# Editing a minibinder against a Schistocephalus solidus fibronectin type-III domain-containing protein

The target was a fibronectin type-III domain-containing protein from Schistocephalus solidus.

Target sequence: MHLIMCLSTLIHIVLTCPKGKKTLSAGDITELKAHWLTNGLLHFTWHAEDFNMNQKKIFKVKKSPPADVWISLTEFYTFDGIDPYTMYTIEVQSIDTWGQTFGSGQNISIRLMD

Starting binder sequence: MSLLEKILRKYREMGFDLSEEQEKEFKEFIRNFVKQLEREGEERGNPIVLDDEEDLKTIVRLLYRFWKEKQQ

Computed backbone of the complex, before any changes:
Amino acid sequence: MHLIMCLSTLIHIVLTCPKGKKTLSAGDITELKAHWLTNGLLHFTWHAEDFNMNQKKIFKVKKSPPADVWISLTEFYTFDGIDPYTMYTIEVQSIDTWGQTFGSGQNISIRLMD
Amino acid sequence: MSLLEKILRKYREMGFDLSEEQEKEFKEFIRNFVKQLEREGEERGNPIVLDDEEDLKTIVRLLYRFWKEKQQ
């Protein structure tokens, strides 16, 4: 009875699957990373878990300071006009077609220059 | 029809009640979004295409919602 199965689309499963502490759900944001700091460009990438085939990838991207919000349709976003001496916090969340968040978001704080 | 023209057309169809100054600001927000979609299309190696009328409506609705949040 201890098995063991983690999922698939065909649900013939009865589970007693020992899972790690992080169970990932659709829309969960993972691997949020900052990249490429050239001429004031700051590029972020992430991974969104198991998007439903009927659900479009739409992300709310927040950057502060100042508090501000953008929309991305991909698993990355690039900001220009970045001040290299400011500590920025970026948060990414999946949203539905009405703008409601779902899944767990992720954030990262970065400063280009110390 | 360009992506910008499609989104602006949908915006006009939806009939937002904005002052002249608010409309200028929201249209600039739309233009910046389209520039970002063009960047995303280039980075992933194919253009982002929005031809479905419901998708265009969804995008304008989301842009308006978040543009209003920025006004707070």

All structures and binding outcomes described here were predicted by computation, and none was measured in an assay.

1. The predicted affinity conferred by Gln36Glu/Arg61Ile fell far below that of the starting binder, which remained the template, the best design so far. In the template, Gln36 lay against target Tyr77, while Arg61 touched target Trp98 and hydrogen-bonded to the backbone of target Thr97. Isoleucine cannot make that side-chain bond, but the design had no reliable placement on the target, and neither edit could be blamed alone.

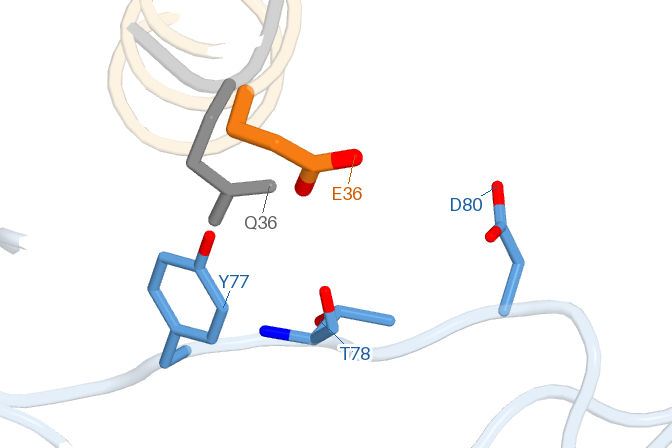
Gln36Glu near target Tyr77, Thr78 and Asp80, with the old side chain gray, the new one orange and target residues blue. Dashes in these pictures mark polar contacts in a single prediction; only those that persist from model to model count as bonds in the text.

2. The binder with Gln36Glu/Ile48Tyr/Lys70Gln was predicted to underperform the template by a wide margin. Binder Ile48, in a loop, had only grazed target Leu73 and Thr74, whereas Lys70 had formed a salt bridge with target Asp68. Neutral glutamine gave up that charge pairing, but the modelled complex was too uncertain to reveal new contacts.

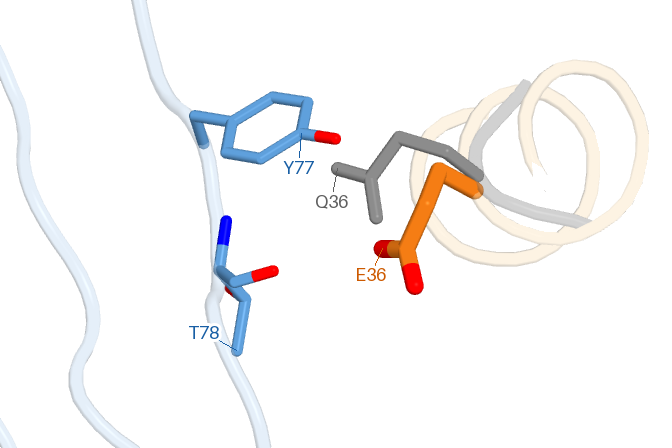
Gln36Glu beside target Tyr77 and Thr78.

3. The computed change in binding for Glu40Leu was a large decrease. Glu40, on the binder's second helix, had hydrogen-bonded to target Ser72 and the Leu73 backbone while touching target Thr74 and Phe76. Leucine kept only the Phe76 contact, and binder Glu43 lost its hold on target His43 and Phe76. The site appeared to need a polar group as well as packing.

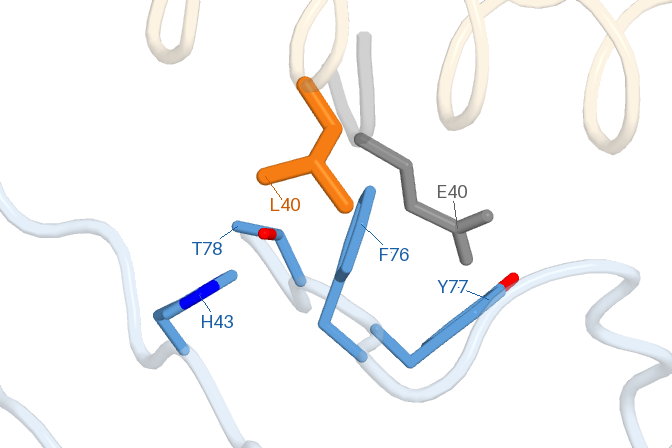
Glu40Leu among target His43, Phe76, Tyr77 and Thr78.

4. The modelled affinity with Phe29Leu/Ile59Arg lagged far behind the template's. Binder Phe29 had no consistent partner, but Ile59, on the third helix, had rested against target Leu73. Placing a charge against that hydrophobic side chain may have been costly, although no dependable bound arrangement emerged to confirm it.

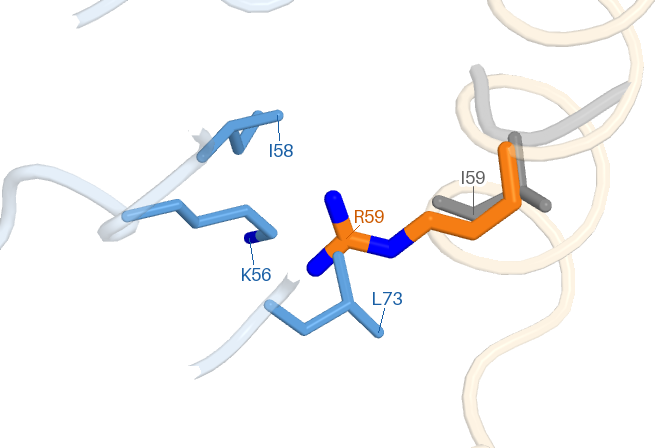
Ile59Arg near target Lys56, Ile58 and Leu73.

5. The binder with Gln36Glu/Leu62Phe/Lys70Glu was expected to bind much more weakly than the template. Binder Leu62 had nestled among target Ile58, Ile95 and Trp98. Phenylalanine may have crowded that patch, and Glu70 may have repelled target Asp68, but the design could not be placed with confidence.

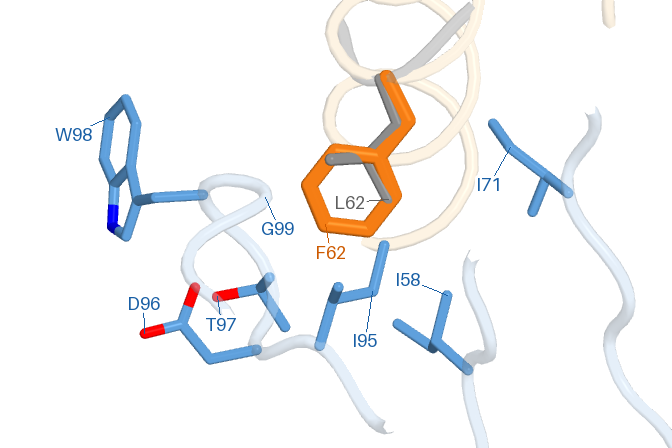
Leu62Phe among target Ile58, Ile71, Ile95 and Trp98.

6. For Glu40Val/Glu69Val, predicted binding dropped sharply. Binder position 69 had no lasting target contact before or after. Val40, like leucine earlier, touched only target Phe76 and made none of glutamate's hydrogen bonds, and binder Glu43 again disengaged. The resemblance to design 3 pointed to position 40 as the likelier cause.

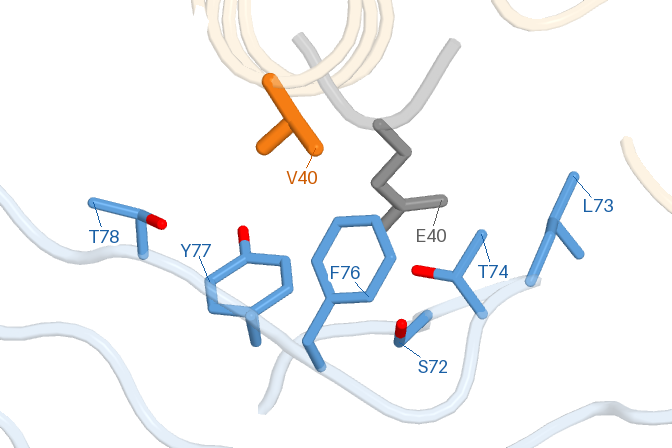
Glu40Val near target Ser72, Leu73, Thr74 and Phe76.

7. The predicted affinity conferred by Arg44Phe/Thr58Ile exceeded that of the template, and this design replaced it. Binder Arg44 had only skimmed the surface, whereas Phe44 settled against target Leu37, His43 and Phe76. Binder Ile58 kept threonine's contact with target Thr97 and added target Lys56. Binder Gln36 and Glu40 gained hydrogen bonds to the target Thr78 backbone, with Glu40 leaving target Ser72, Leu73 and Thr74. Broader nonpolar packing plausibly helped, though neither edit was tested alone.

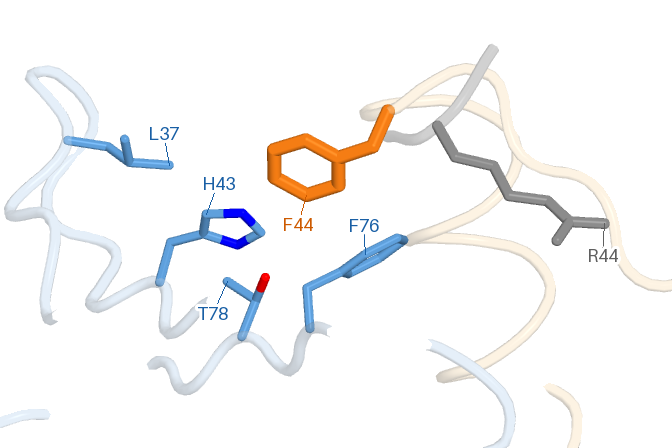
Arg44Phe among target Leu37, His43, Phe76 and Thr78.

8. The binder with Gln36Glu/Glu40Val/Arg65Ala was predicted to fall far short of the new template. All three replaced residues had hydrogen-bonded to the target backbone, Gln36 and Glu40 at target Thr78, and Arg65 at target Trp98. Valine and alanine side chains cannot form such bonds, which may explain why no convincing complex was found.

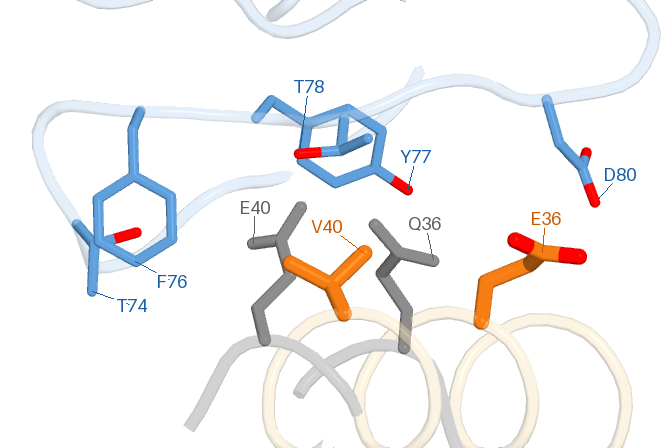
Glu40Val and Gln36Glu near target Phe76, Tyr77, Thr78 and Asp80.

9. The computed effect of Lys70Tyr was a large loss of binding. Near the end of the binder's third helix, lysine had paired with target Asp68 and hydrogen-bonded to the target Val69 backbone. Tyrosine merely leaned on Val69, and binder Phe33 lost contact with target Leu73. The ring apparently could not compensate for leaving Asp68 without its positive partner.

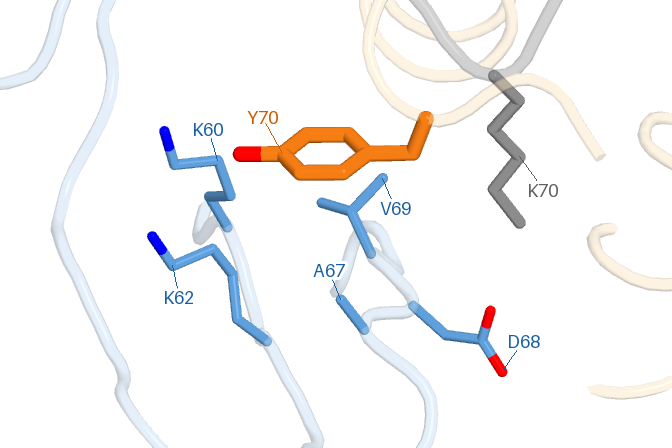
Lys70Tyr near target Lys60, Ala67, Asp68 and Val69.

10. The modelled affinity conferred by Phe44Arg/Leu62Tyr/Phe66Leu trailed the template's by a long way. The binder shifted, and Arg44 paired with target Asp80 in place of phenylalanine's packing. Binder Phe66 had covered target Lys60, Val69, Ile71 and Ile95, but leucine scarcely reached Val69, and binder Tyr62 occupied that patch instead. The new salt bridge did not appear to repay the rearrangement.

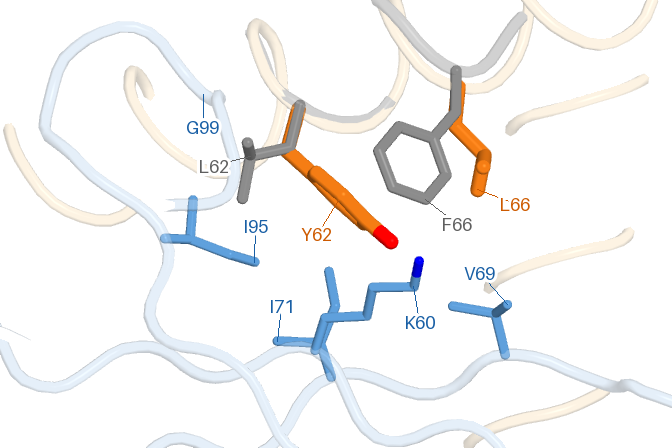
Leu62Tyr and Phe66Leu near target Lys60, Val69, Ile71 and Ile95.

11. The binder with Glu43Asp roughly matched the template in predicted binding, and the edit was not kept. In this template, binder Glu43 only brushed target Leu41, and the shorter aspartate had no regular partner. There was probably little to lose here.

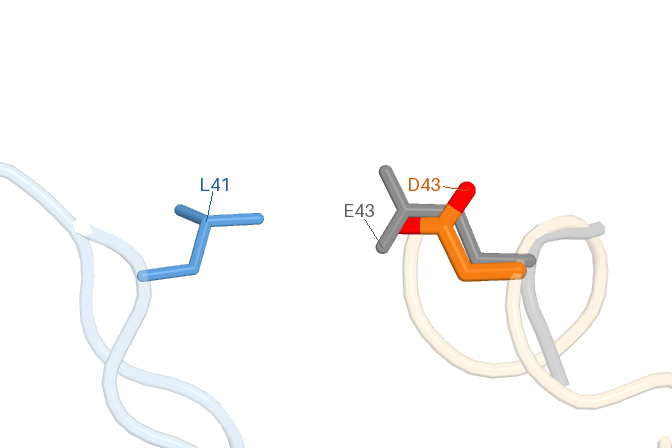
Glu43Asp near target Leu41.

12. With Gln36Tyr/Arg61Ile/Leu63Tyr, computed binding decreased steeply. The edits replaced binder Gln36 and Arg61, both bonded to the target backbone, and enlarged binder Leu63, which had touched target Ile71. Lost hydrogen bonds or crowding could have contributed, but the design's placement was too uncertain to tell.

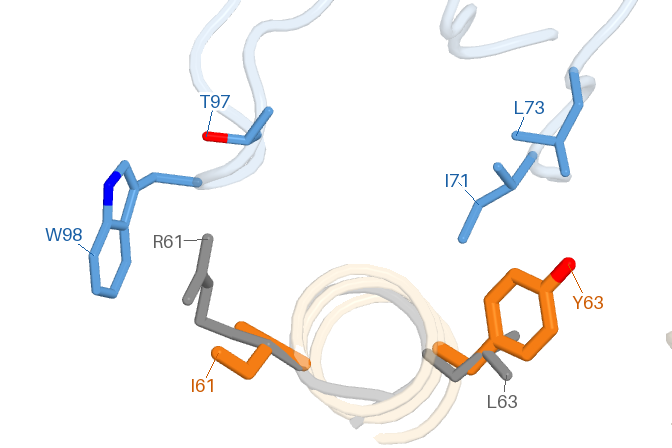
Arg61Ile and Leu63Tyr near target Ile71, Leu73, Thr97 and Trp98.

13. The predicted affinity conferred by Glu40Leu, now made alongside Phe44 and Ile58 in the binder, was far below the template's. Glutamate had hydrogen-bonded to target Thr78 and lain against target Phe76 and Tyr77. Leucine offered only packing on target Thr78 and Asp80, while binder Phe33 and Leu37 lost target Leu73. This again suggested that a purely hydrophobic side chain suited position 40 poorly.

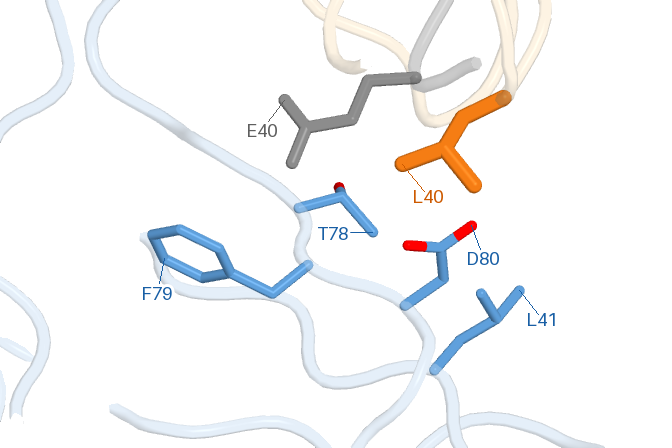
Glu40Leu among target Leu41, Thr78, Phe79 and Asp80.

14. The binder with Gln36Glu/Leu62Phe was modelled as greatly underperforming the template. It shifted on the target, leaving Glu36 without a stable contact and binder Glu40 near the like charge of target Asp80. Phe62 exchanged leucine's target partners, Ile58, Thr97 and Trp98, for Lys60, Ile71, Ile95 and Gly99. Tyr62 had moved similarly, hinting that a ring fitted the original site badly, though no design isolated that change.

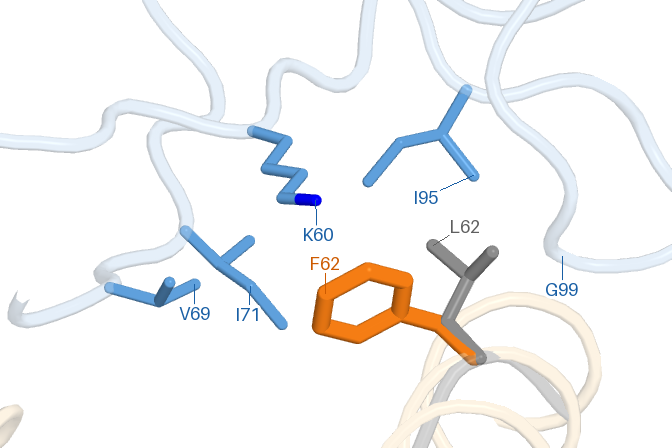
Leu62Phe near target Lys60, Ile71, Ile95 and Gly99.

15. The predicted change in binding for Phe29Arg was an increase, and this design became the template. Phenylalanine, on the binder's second helix, had made no persistent target contact. Arginine formed a salt bridge with target Asp68 and a hydrogen bond to the target Val69 backbone. Its reach and charge seemingly outweighed the hydrogen bonds lost from binder Lys70 to that backbone and from binder Glu40 to target Thr78.

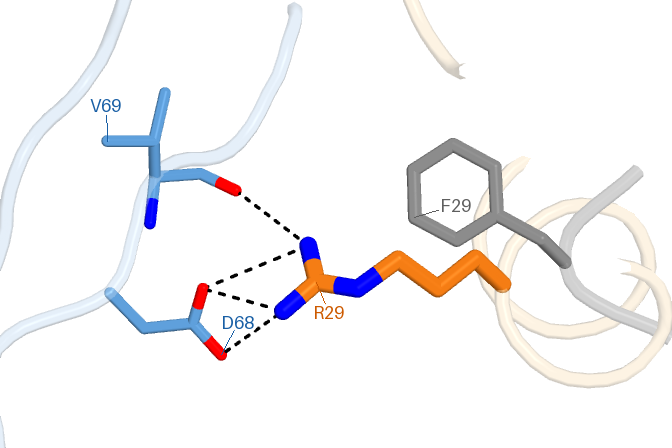
Phe29Arg beside target Asp68 and Val69.

16. The computed affinity conferred by Asn32Gln/Glu40Asp about equalled that of the template, which stayed unchanged. Neither residue at binder position 32 engaged the target steadily. Asp40 kept the contact with target Phe76 and hydrogen-bonded to target Thr78, suggesting that a shorter acid could supply what leucine and valine lacked.

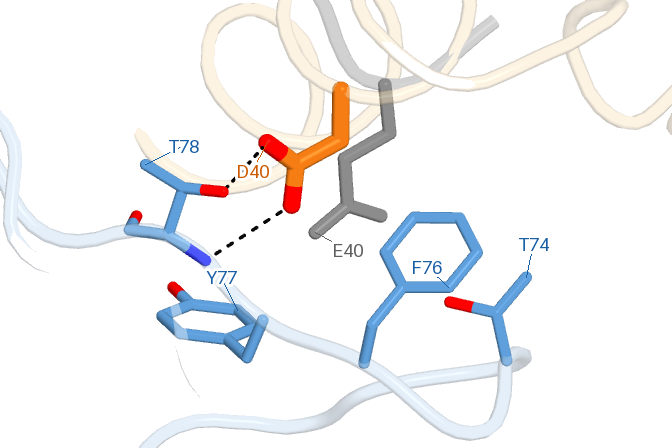
Glu40Asp near target Thr74, Phe76, Tyr77 and Thr78.

17. The binder with Gln36Asn/Leu37Tyr/Lys70Leu was predicted to outbind the template and took its place. Asn36 kept the bond to the target Thr78 backbone but lost target Tyr77, and Tyr37 touched target Leu73 less than leucine had. Leu70 traded lysine's polar bonds for packing along target Ala67, Asp68 and Val69, while binder Arg29 and Phe33 gained target Trp70. Unlike in design 9, Arg29 was there to pair with Asp68, which may have made lysine dispensable. The three edits' contributions could not be separated.

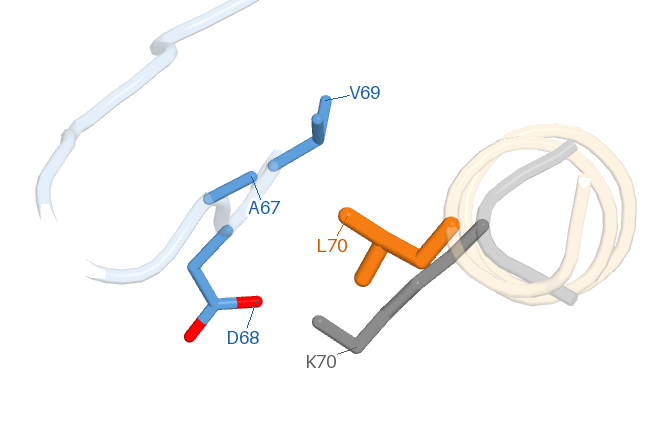
Lys70Leu beside target Ala67, Asp68 and Val69.

18. For Asn36Thr/Ile59Met, predicted binding decreased, and the template was retained. Thr36 touched target Tyr77 but lacked asparagine's bond to the target Thr78 backbone, although binder Arg39 gained one. Met59 pressed more closely on target Ile71 and Leu73 than isoleucine had, yet binder Phe33 lost target Trp70 and Ile71. The losses presumably outweighed the gains.

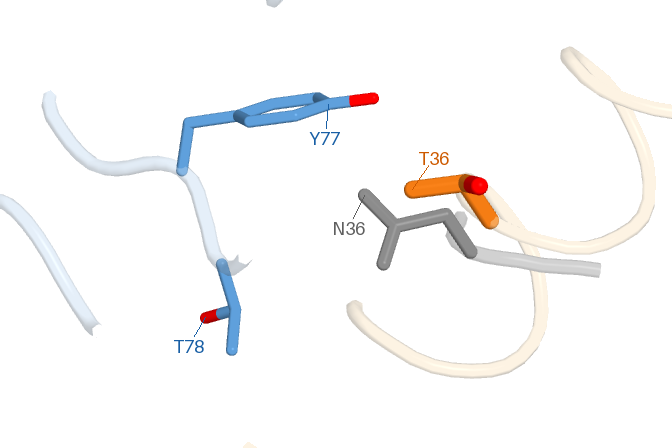
Asn36Thr beside target Tyr77 and Thr78.

Design 17 was the best overall, carrying Phe29Arg/Gln36Asn/Leu37Tyr/Arg44Phe/Thr58Ile/Lys70Leu. It had a confidently modelled interface and was predicted to bind far better than the starting binder.

Final binder sequence: MSLLEKILRKYREMGFDLSEEQEKEFKERIRNFVKNYEREGEEFGNPIVLDDEEDLKIIVRLLYRFWKELQQ

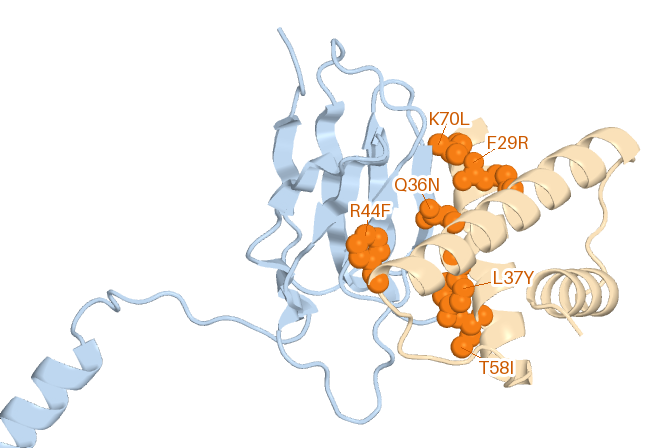
The final complex, with the target pale blue, the binder pale orange and side chains that differ from the start as orange spheres.

On the binder's second helix, the predictions favored arginine at 29 to pair with target Asp68, an amide at 36 to bond to the target Thr78 backbone, and an acid of either length at 40 beside target Phe76 and Thr78. Aromatic packing accompanied these polar contacts, with binder Phe33 on target Trp70 and Ile71, and binder Phe44 on target Leu37, His43 and Phe76.

On the third helix, the favored design placed isoleucine at 58 against target Lys56 and Thr97, and kept Leu62, Leu63 and Phe66 over the hydrophobic patch around target Ile71 and Ile95. Binder Arg61 and Arg65 held the backbone of target Thr97 and Trp98. Leucine was acceptable at 70 with Arg29 present.

The predictions argued most directly against a hydrophobic residue at binder position 40, and against tyrosine at 70 when lysine was the charged partner of target Asp68. Glutamate at 36, arginine at 59, isoleucine at 61 and aromatic rings at 62 appeared only in designs predicted to bind far worse, but always alongside other edits, so the case for avoiding them was less certain.